# Minibinder design notes: bacterial thioesterase domain-containing protein

The target is a thioesterase domain-containing protein from Bacteria.

Target sequence: MDEFPENAVEMINELLGGFNKSMGLHFVKAAPNEFIAEIEINERHLQPYGIVHGGVYSGMIETLCSTGAALNVFSEGKSAVGLENTTSFLRAVRSGTLRCTARPVLTGRRSHVWEAQVTDDRDRLVATGRVRLMVLEPGSEADGITVELNRNSER

Starting binder, the first baseline: GKELSKEELIKKMKKIFDEIMKKYIKALKEAKENGEKSFEEIYEKYKKEIEEKAEEFIEKNPDGKELLDEMAEEFLAMMRFFMNLAQQ

Predicted starting complex, target first:
């Protein structure tokens, strides 16, 4: 069985906004156990020394892991929110296309861990990371700021 | 009346659900662009369309009820994800 609608990737890309749209992030695969997205590098991504800013890698990794976790829990009416993003920068990149691939590591009832790898045009590993996420119940009675942030999910 | 094969039923219903999904995504995008907070109302409107179409097909193809209910549930779950995505 195909687990997502045939045009799920198109729909995800249509609804991207904010920071992700500003980065030029573009999903190319969406499956329960694997998400892939790309960025075409241009001047907006470069730090003053002319290499890709570390925030681009962290941003790609955060978005793919968060989207992956959210898509894996929404059928139960649940959501996911990021708690921690650890990203390692392995190789300087100046131009071309960045490809980020994210996969689940642990999909627990209360938390997820996802990992991601970023490669360049020559399939060289340029960054890696992990994101830990909290799984939230729909309409839960938690007093935490996390529940309030979900209710104001416009952020 | 004639009943469709399971393969024909899946294909027809998927086509209809995909069209509803496209309209739904367009509505979410417009609401987001206009700063509206009507995302839940949009979800409920299109959920009703999915449910109504599933009921129409089940009436004509009763042996397919379990399959059609499963397809509808999958589409509604994806609609909820896109509603949440649009709110971010």
């Amino acid at each position: 069985m195909d687990e997502f609608p045939e045009n799920a990737v198109e729909m995800i890309n249509e609804l991207l906004g904010g920071f992700n749209k500003s980065m030029g992030l573009h999903f190319v695969k969406a499956a329960p156990n694997e998400f892939i997205a790309e960025i075409e590098i241009n001047e907006r991504h470069l730090q003053p020394y002319g290499i890709v800013h570390g925030g681009v890698y962290s941003g790609m990794i955060e978005t793919l892991c968060s989207t992956g976790a959210a898509l894996n829990v929404f059928s139960e009416g649940k959501s996911a929110v990021g708690l921690e993003n650890t990203t390692s920068f392995l190789r300087a990149v100046r131009s071309g296309t960045l490809r980020c691939t994210a996969r689940p590591v642990l999909t627990g009832r209360r938390s997820h861990v996802w990992e991601a790898q970023v490669t360049d045009d020559r399939d060289r590993l340029v960054a890696t990371g992990r994101v830990r996420l909290m799984v939230l119940e729909p309409g839960s009675e938690a007093d935490g700021i996390t529940v309030e942030l979900n209710r104001n999910s416009e952020r | 009346g004639k009943e469709l094969s399971k393969e024909e039923l899946i294909k027809k219903m998927k086509k209809i659900f995909d069209e509803i999904m496209k309209k739904y995504i367009k509505a979410l995008k417009e609401a987001k662009e206009n700063g509206e907070k009507s995302f839940e109302e949009i979800y409920e409107k299109y959920k009703k369309e999915i449910e109504e179409k599933a009921e129409e097909f089940i009436e004509k193809n009763p042996d397919g009820k379990e399959l059609l209910d499963e397809m509808a549930e999958e589409f509604l779950a994806m609609m909820r994800f896109f509603m949440n995505l649009a709110q971010q």

The structures and outcomes on this page are all computed: they give a prediction model's view of the interface, not a laboratory result.

1. Phe81Ile, in helix 3 of the binder, together with Gln88Glu, in the loop at its end, was predicted to weaken binding to the target. In the baseline, Phe81 packed against Ala70, Leu71 and Phe74 of the target, while Gln88 had no lasting contact. The model could not place either new side chain with confidence, so the new contacts cannot be read. Isoleucine is nonpolar but lacks the flat aromatic ring, which may suit this greasy patch less well. The two changes were not separated, and the baseline stayed as it was.

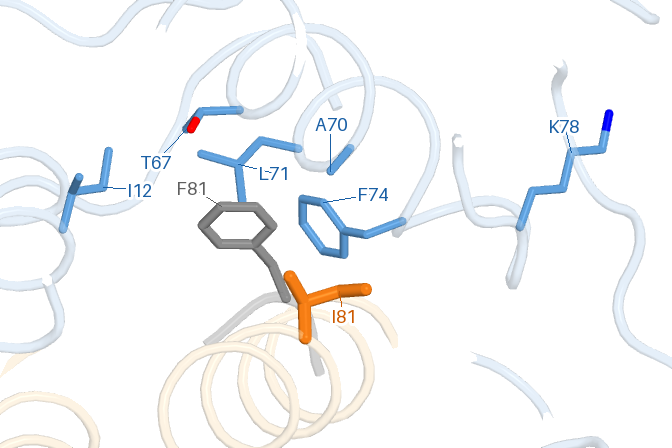
Close-up of Phe81Ile, with the old side chain in gray, the new one in orange and target residues including Ala70, Leu71 and Phe74 in blue. In every panel, a dashed line is a polar contact in that particular model; the text follows the consensus of the predictions, so the two can differ.

2. As a result of Glu74Asp, Gln87Phe and Gln88His, all at the C-terminal end of the binder, predicted affinity held at about the same level. Glu74 had packed on Met1 of the target, and Asp74 kept only a light touch there, probably because aspartate has the shorter side chain. Positions 87 and 88 had no steady contact with the target before or after, so even the large ring of Phe87 found nothing to rest on. None of the three changes was carried forward.

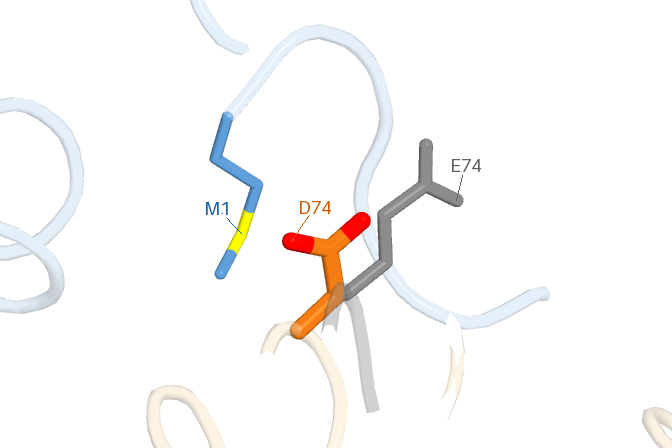
Close-up of Glu74Asp beside Met1 of the target.

3. Variant Leu28Met, in helix 1 of the binder; predicted affinity roughly matched the baseline. Leu28 had packed on the target's Leu15, and Met28 met it only lightly. Elsewhere, the binder's Lys29 gained packing on the target's Glu14, while Met78 lost its packing on Phe4. Leucine and methionine are both nonpolar and similar in size, which may be why the exchange cost so little. The baseline kept Leu28.

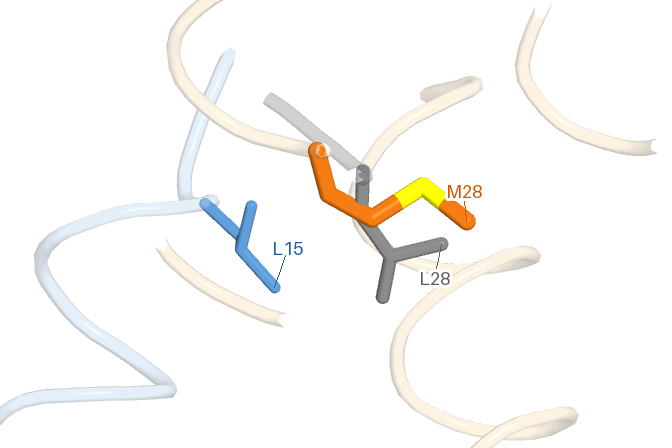
Close-up of Leu28Met beside Leu15 of the target.

4. Predicted binding to the target under Lys29Trp, Phe81Ser and Phe82Trp was impaired. In the baseline, Lys29 in helix 1 formed a salt bridge with Glu14 of the target. In helix 3, Phe81 packed on Ala70, Leu71 and Phe74, and Phe82 on Met11, Ile12 and Leu15. None of the three replacements was placed confidently. A likely part of the problem is that serine is small and polar where Phe81 had filled a nonpolar patch, but the changes came together and their shares are unknown. The baseline was retained.

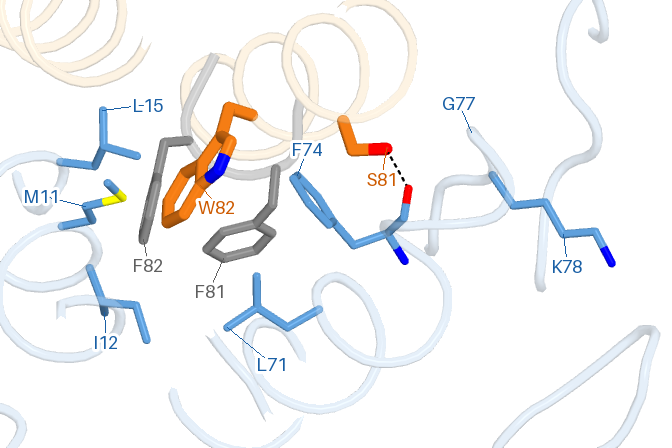
Close-up of Phe82Trp and Phe81Ser, with target residues including Met11, Ile12, Leu15, Leu71 and Phe74.

5. The Lys14Ala and Met78Tyr variant was built from the baseline. Toward the target, it was predicted to be neither clearly stronger nor clearly weaker. Lys14, in helix 1, had only brushed the target's Glu6, and Ala14 had no steady contact. In helix 3, Met78 had packed on Phe4, Pro5, Leu71 and Phe74. Tyr78 kept the first three, added Met1 and formed a hydrogen bond to the backbone of Glu3, which methionine's side chain is poorly suited to do. The binder also shifted on the target, and Glu74 lost its packing on Met1. Neither change was carried forward from this candidate.

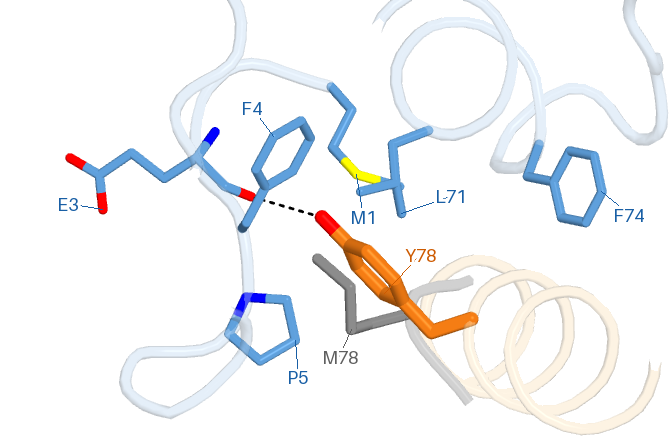
Close-up of Met78Tyr, with Met1, Glu3, Phe4, Pro5, Leu71 and Phe74 of the target.

6. Engagement of the target by the Lys29Met and Phe82Met variant was predicted to wane. Lys29 had paired with the acidic Glu14 of the target, and Phe82 had packed on Met11, Ile12 and Leu15. Neither new methionine was placed with confidence. Methionine has no charge to offer Glu14, which plausibly contributed, though the change at Phe82 may have mattered as much or more. The baseline kept both Lys29 and Phe82.

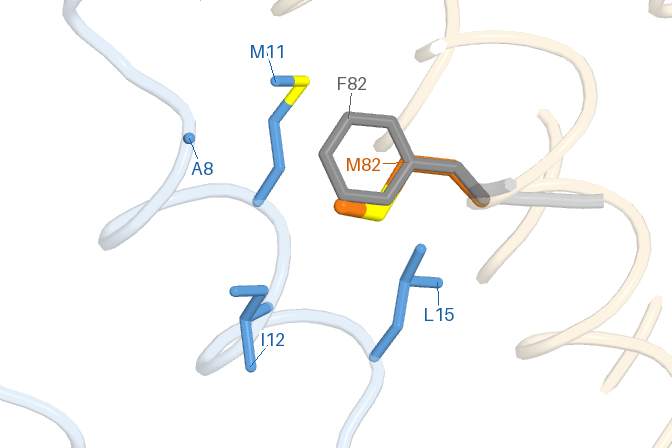
Close-up of Phe82Met, with Ala8, Met11, Ile12 and Leu15 of the target.

7. Met78Tyr, this time alone, was predicted to strengthen binding to the target. It became the new baseline. Tyr78 again formed a hydrogen bond to the backbone of Glu3 while packing on Phe4, Pro5 and Leu71, though the contact with Phe74 was lost. The binder shifted, with Leu85 gaining packing on Ile12 as Phe82 gave it up. Tyrosine can combine aromatic packing with a polar contact, which fits this mixed surface. Since the same change with Lys14Ala had brought no clear gain, losing Lys14 probably counted against that earlier pair.

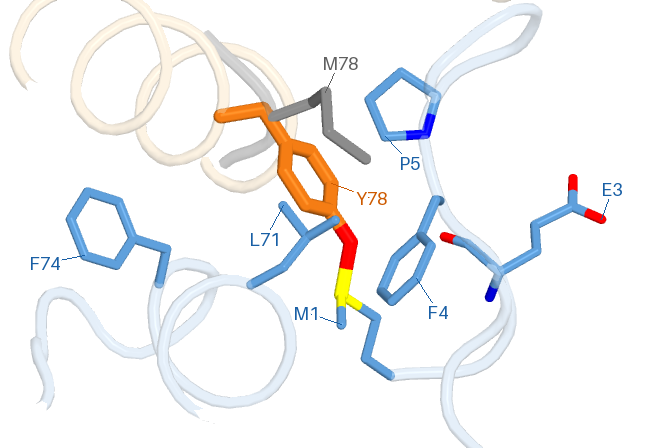
Close-up of Met78Tyr as a single change, with Met1, Glu3, Phe4, Pro5, Leu71 and Phe74 of the target.

8. As a result of Lys32Pro, Ala77Glu and Phe82Arg, predicted affinity decreased by a large margin. In the baseline, Lys32 in helix 1 made a hydrogen bond to the backbone of the target's Leu15. In helix 3, Ala77 packed on Ser75, and Phe82 on Met11 and Leu15. The model placed none of the new side chains confidently. Arginine brings a positive charge to a nonpolar contact, a probable source of trouble, but the candidate cannot show how much each change cost. All three were dropped.

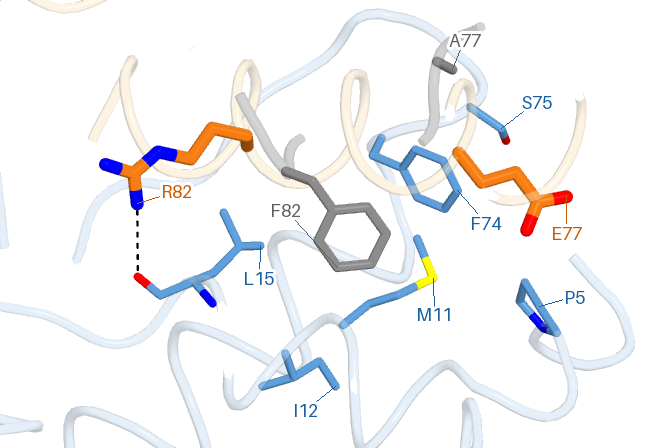
Close-up of Phe82Arg and Ala77Glu, with target residues including Met11, Leu15, Phe74 and Ser75.

9. Variant Leu85Val, near the end of helix 3 on the binder; predicted affinity decreased relative to the baseline. Leu85 had packed on Ile12 and Leu15 of the target, whereas Val85 had no confidently predicted position. Both residues are nonpolar, so the likely issue is size: valine is shorter and may fill the space less fully. As this was a single change, the predicted loss belongs to it. Leu85 stayed in the baseline.

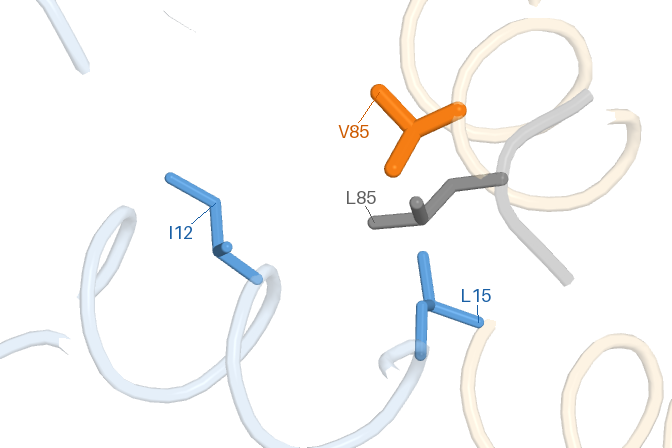
Close-up of Leu85Val beside Ile12 and Leu15 of the target.

10. Predicted binding to the target under Tyr43Phe and Ala77Gly was improved by a large margin, and both changes entered the baseline. The local contacts do not account for this. Position 43, in helix 2, had no steady contact before or after, and Gly77 only grazed Phe74 where Ala77 had packed on Ser75. The visible gains were in helix 1, where Lys14 exchanged a salt bridge with the target's Glu6 for packing on Glu3, and Asp18 packed on Glu6 and formed a hydrogen bond to its backbone. Which change mattered more is unknown.

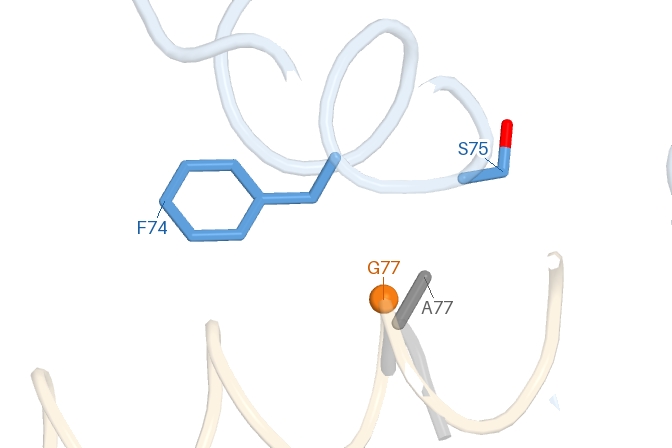
Close-up of Ala77Gly beside Phe74 and Ser75 of the target.

11. The Ile25Val and Glu73Phe variant was built from the baseline. Toward the target, it was predicted to be the stronger binder, and it became the new baseline. Val25, in helix 1, kept the packing of Ile25 on Met11 and Leu15. In helix 3, Glu73 had barely reached Ser75, while Phe73 packed on Glu76 and Gly77. The larger aromatic side chain probably offers more contact surface, though the gain cannot be assigned to it alone. Lys14 also gained packing on Met1, and Lys22 on Met11.

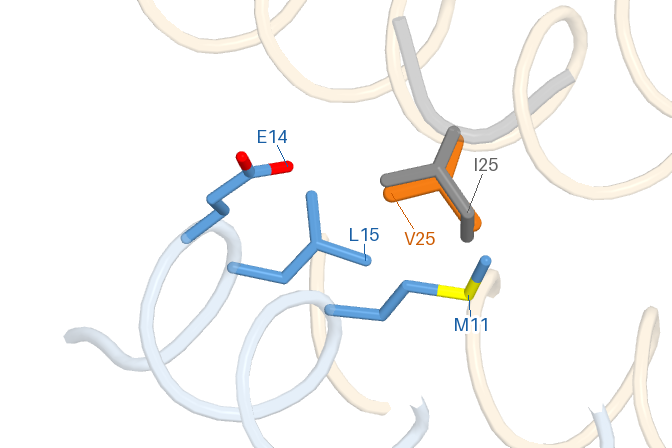
Close-up of Ile25Val, with Met11, Glu14 and Leu15 of the target.

12. Engagement of the target by the Lys29Ala and Phe81Leu variant was predicted to wane. Lys29 had packed on the target's Glu14, and the much shorter Ala29 touched Glu14 and Leu15 only lightly. Leu81 still packed on Thr67, Leu71 and Phe74, exchanging Ala70 for Ile12. The binder shifted, and Lys14 and Lys22 lost their packing on Met1 and Met11. The smaller side chain at position 29 may explain part of the decline, but the pair leaves this open. Lys29 and Phe81 remained in the baseline.

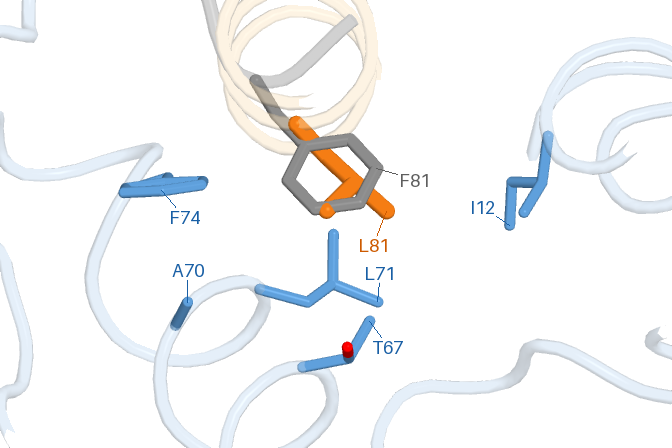
Close-up of Phe81Leu, with Ile12, Thr67, Ala70, Leu71 and Phe74 of the target.

13. Phe81Tyr, a single change in helix 3, was predicted to leave binding to the target about unchanged. Tyr81 kept the packing on Ala70, Leu71 and Phe74 but lost Thr67. Lys14 formed a salt bridge with Glu3 of the target, while Lys14 and Met71 both lost packing on Met1. Tyrosine retains the aromatic ring, which may be why its added hydroxyl was tolerated. The baseline kept phenylalanine.

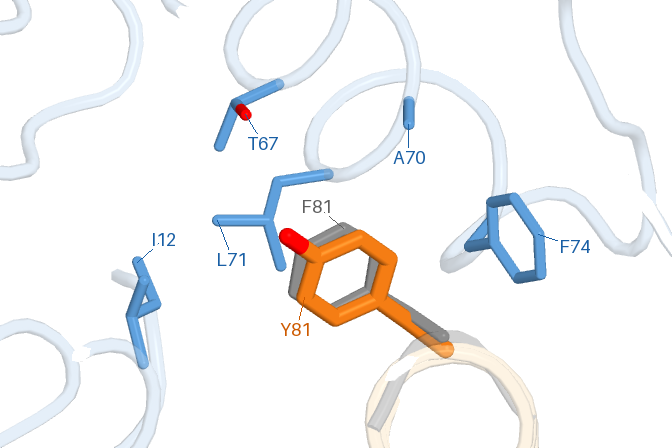
Close-up of Phe81Tyr, with Ile12, Thr67, Ala70, Leu71 and Phe74 of the target.

14. As a result of Asp18Asn and Phe81Val, predicted affinity decreased by a large margin. Asn18 removed the negative charge that sat near the target's Glu6, yet kept both the packing on that residue and the hydrogen bond to its backbone. Val81 still packed on Thr67, Ala70 and Leu71 but lost Phe74, as might be expected from a smaller side chain without a ring. The binder shifted as well, and Lys14 and Met71 lost Met1. The contacts do not fully explain so large a drop, nor divide it between the changes. Neither was kept.

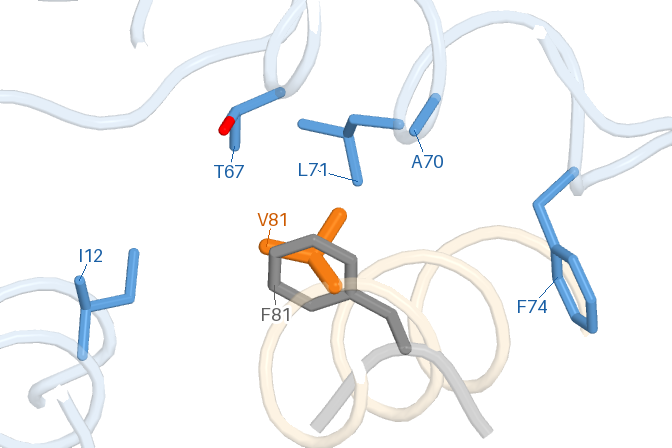
Close-up of Phe81Val, with Ile12, Thr67, Ala70, Leu71 and Phe74 of the target.

15. Variant Met21Ile, Phe75Tyr and Arg80Ala on the binder; predicted affinity increased relative to the baseline, and all three changes were carried forward. Ile21 kept the packing of Met21 on Pro5 and Met11, and Tyr75 kept that of Phe75 on Met1 and Pro5. Ala80 held Phe74 and added Leu149, a nonpolar pairing that fits alanine well. Elsewhere, Phe43 reached Val147, Phe73 reached Asn150, and Glu70 formed a salt bridge with Arg151. The three changes were not tried apart.

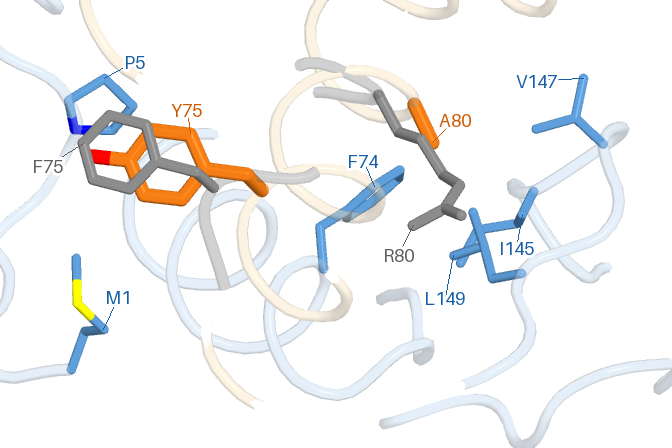
Close-up of Arg80Ala and Phe75Tyr, with target residues including Met1, Pro5, Phe74 and Leu149.

16. Predicted binding to the target under Glu74Lys was broadly preserved. Glu74 had packed on Met1 and Ser75 and made a hydrogen bond to the backbone of Met1. Lys74 gave up the Met1 contacts, kept Ser75 and formed a salt bridge with the acidic Asp2. One favorable contact may have compensated for another. Ala80 also gained Val147, while Phe43 lost it. The baseline kept Glu74.

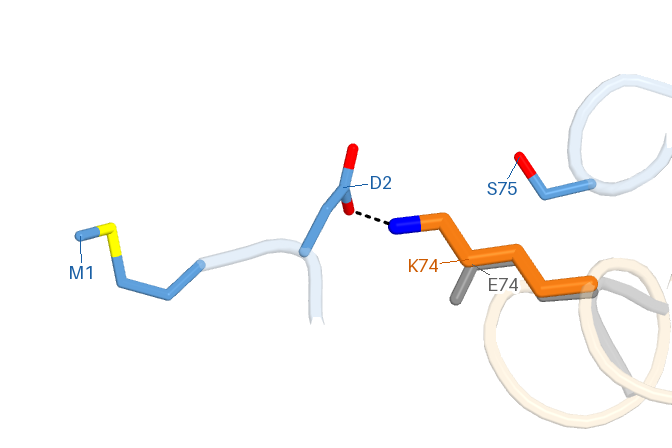
Close-up of Glu74Lys, with Met1, Asp2 and Ser75 of the target.

17. The Ile20Val variant, changed in helix 1, was built from the baseline. Toward the target, it was predicted to be neither stronger nor weaker to any clear degree. Neither Ile20 nor Val20 had a steady contact with the target, which probably explains the small effect. Tyr75 lost its packing on Met1, without a clear cost. Ile20 stayed.

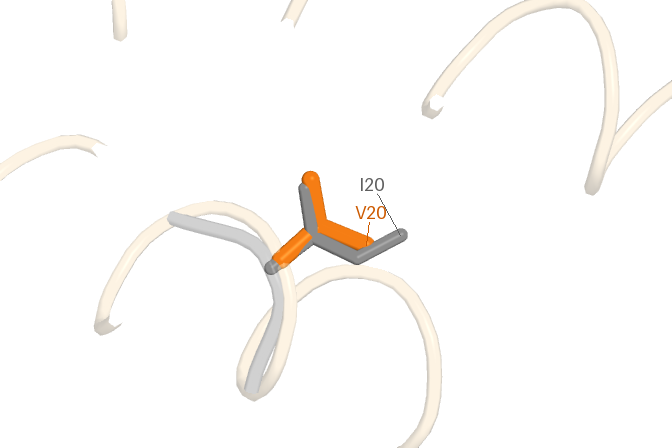
Close-up of Ile20Val, with no target residue close enough to be drawn.

The overall best was the candidate combining Met21Ile, Phe75Tyr and Arg80Ala with the changes already carried forward: Met78Tyr, Tyr43Phe, Ala77Gly, Ile25Val and Glu73Phe. It was predicted to bind far better than the starting design, with a confidently modelled interface.

Final binder: GKELSKEELIKKMKKIFDEIIKKYVKALKEAKENGEKSFEEIFEKYKKEIEEKAEEFIEKNPDGKELLDEMAFEYLGYMAFFMNLAQQ

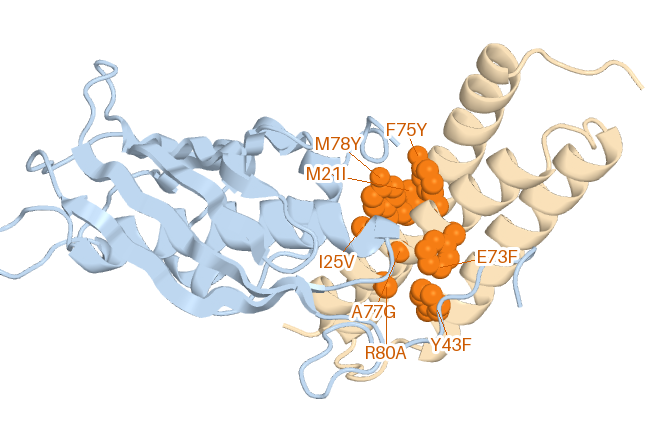
The whole final complex, with the target in pale blue, the binder in pale orange and the side chains that differ from the start as orange spheres.

What this target wants from a binder, as far as the predictions show, is a nonpolar helix 3 supported by helix 1. Leu85 should stay leucine, since valine alone was predicted to be weaker. Position 81 favors an aromatic residue: tyrosine roughly matched phenylalanine, while isoleucine, serine, leucine and valine all appeared in weaker candidates, always beside other changes. Phe82 is best kept, with the same caution about tryptophan, methionine and arginine. Tyrosine at 78 has the clearest support, packing on the target's N-terminal segment and bonding to the backbone of Glu3.

In helix 1, the predictions favor a nonpolar side chain at 21, 25 and 28, facing Pro5, Met11 and Leu15. Lysine at 29 suits acidic Glu14, though its replacements were never isolated. Lys14 also seems worth keeping. Phe73 and Ala80 accompany contacts with the target's C-terminal loop, and Gly77 belonged to a much stronger pair, but their separate contributions are unknown. Position 74 tolerates variation, and position 20 appears to matter little.

The main things to avoid are polar or charged replacements in the nonpolar patch around 81 and 82, shortened side chains where packing is close, and proline within helix 1. The last rests on a single candidate with other changes, so it is a caution and not a settled rule.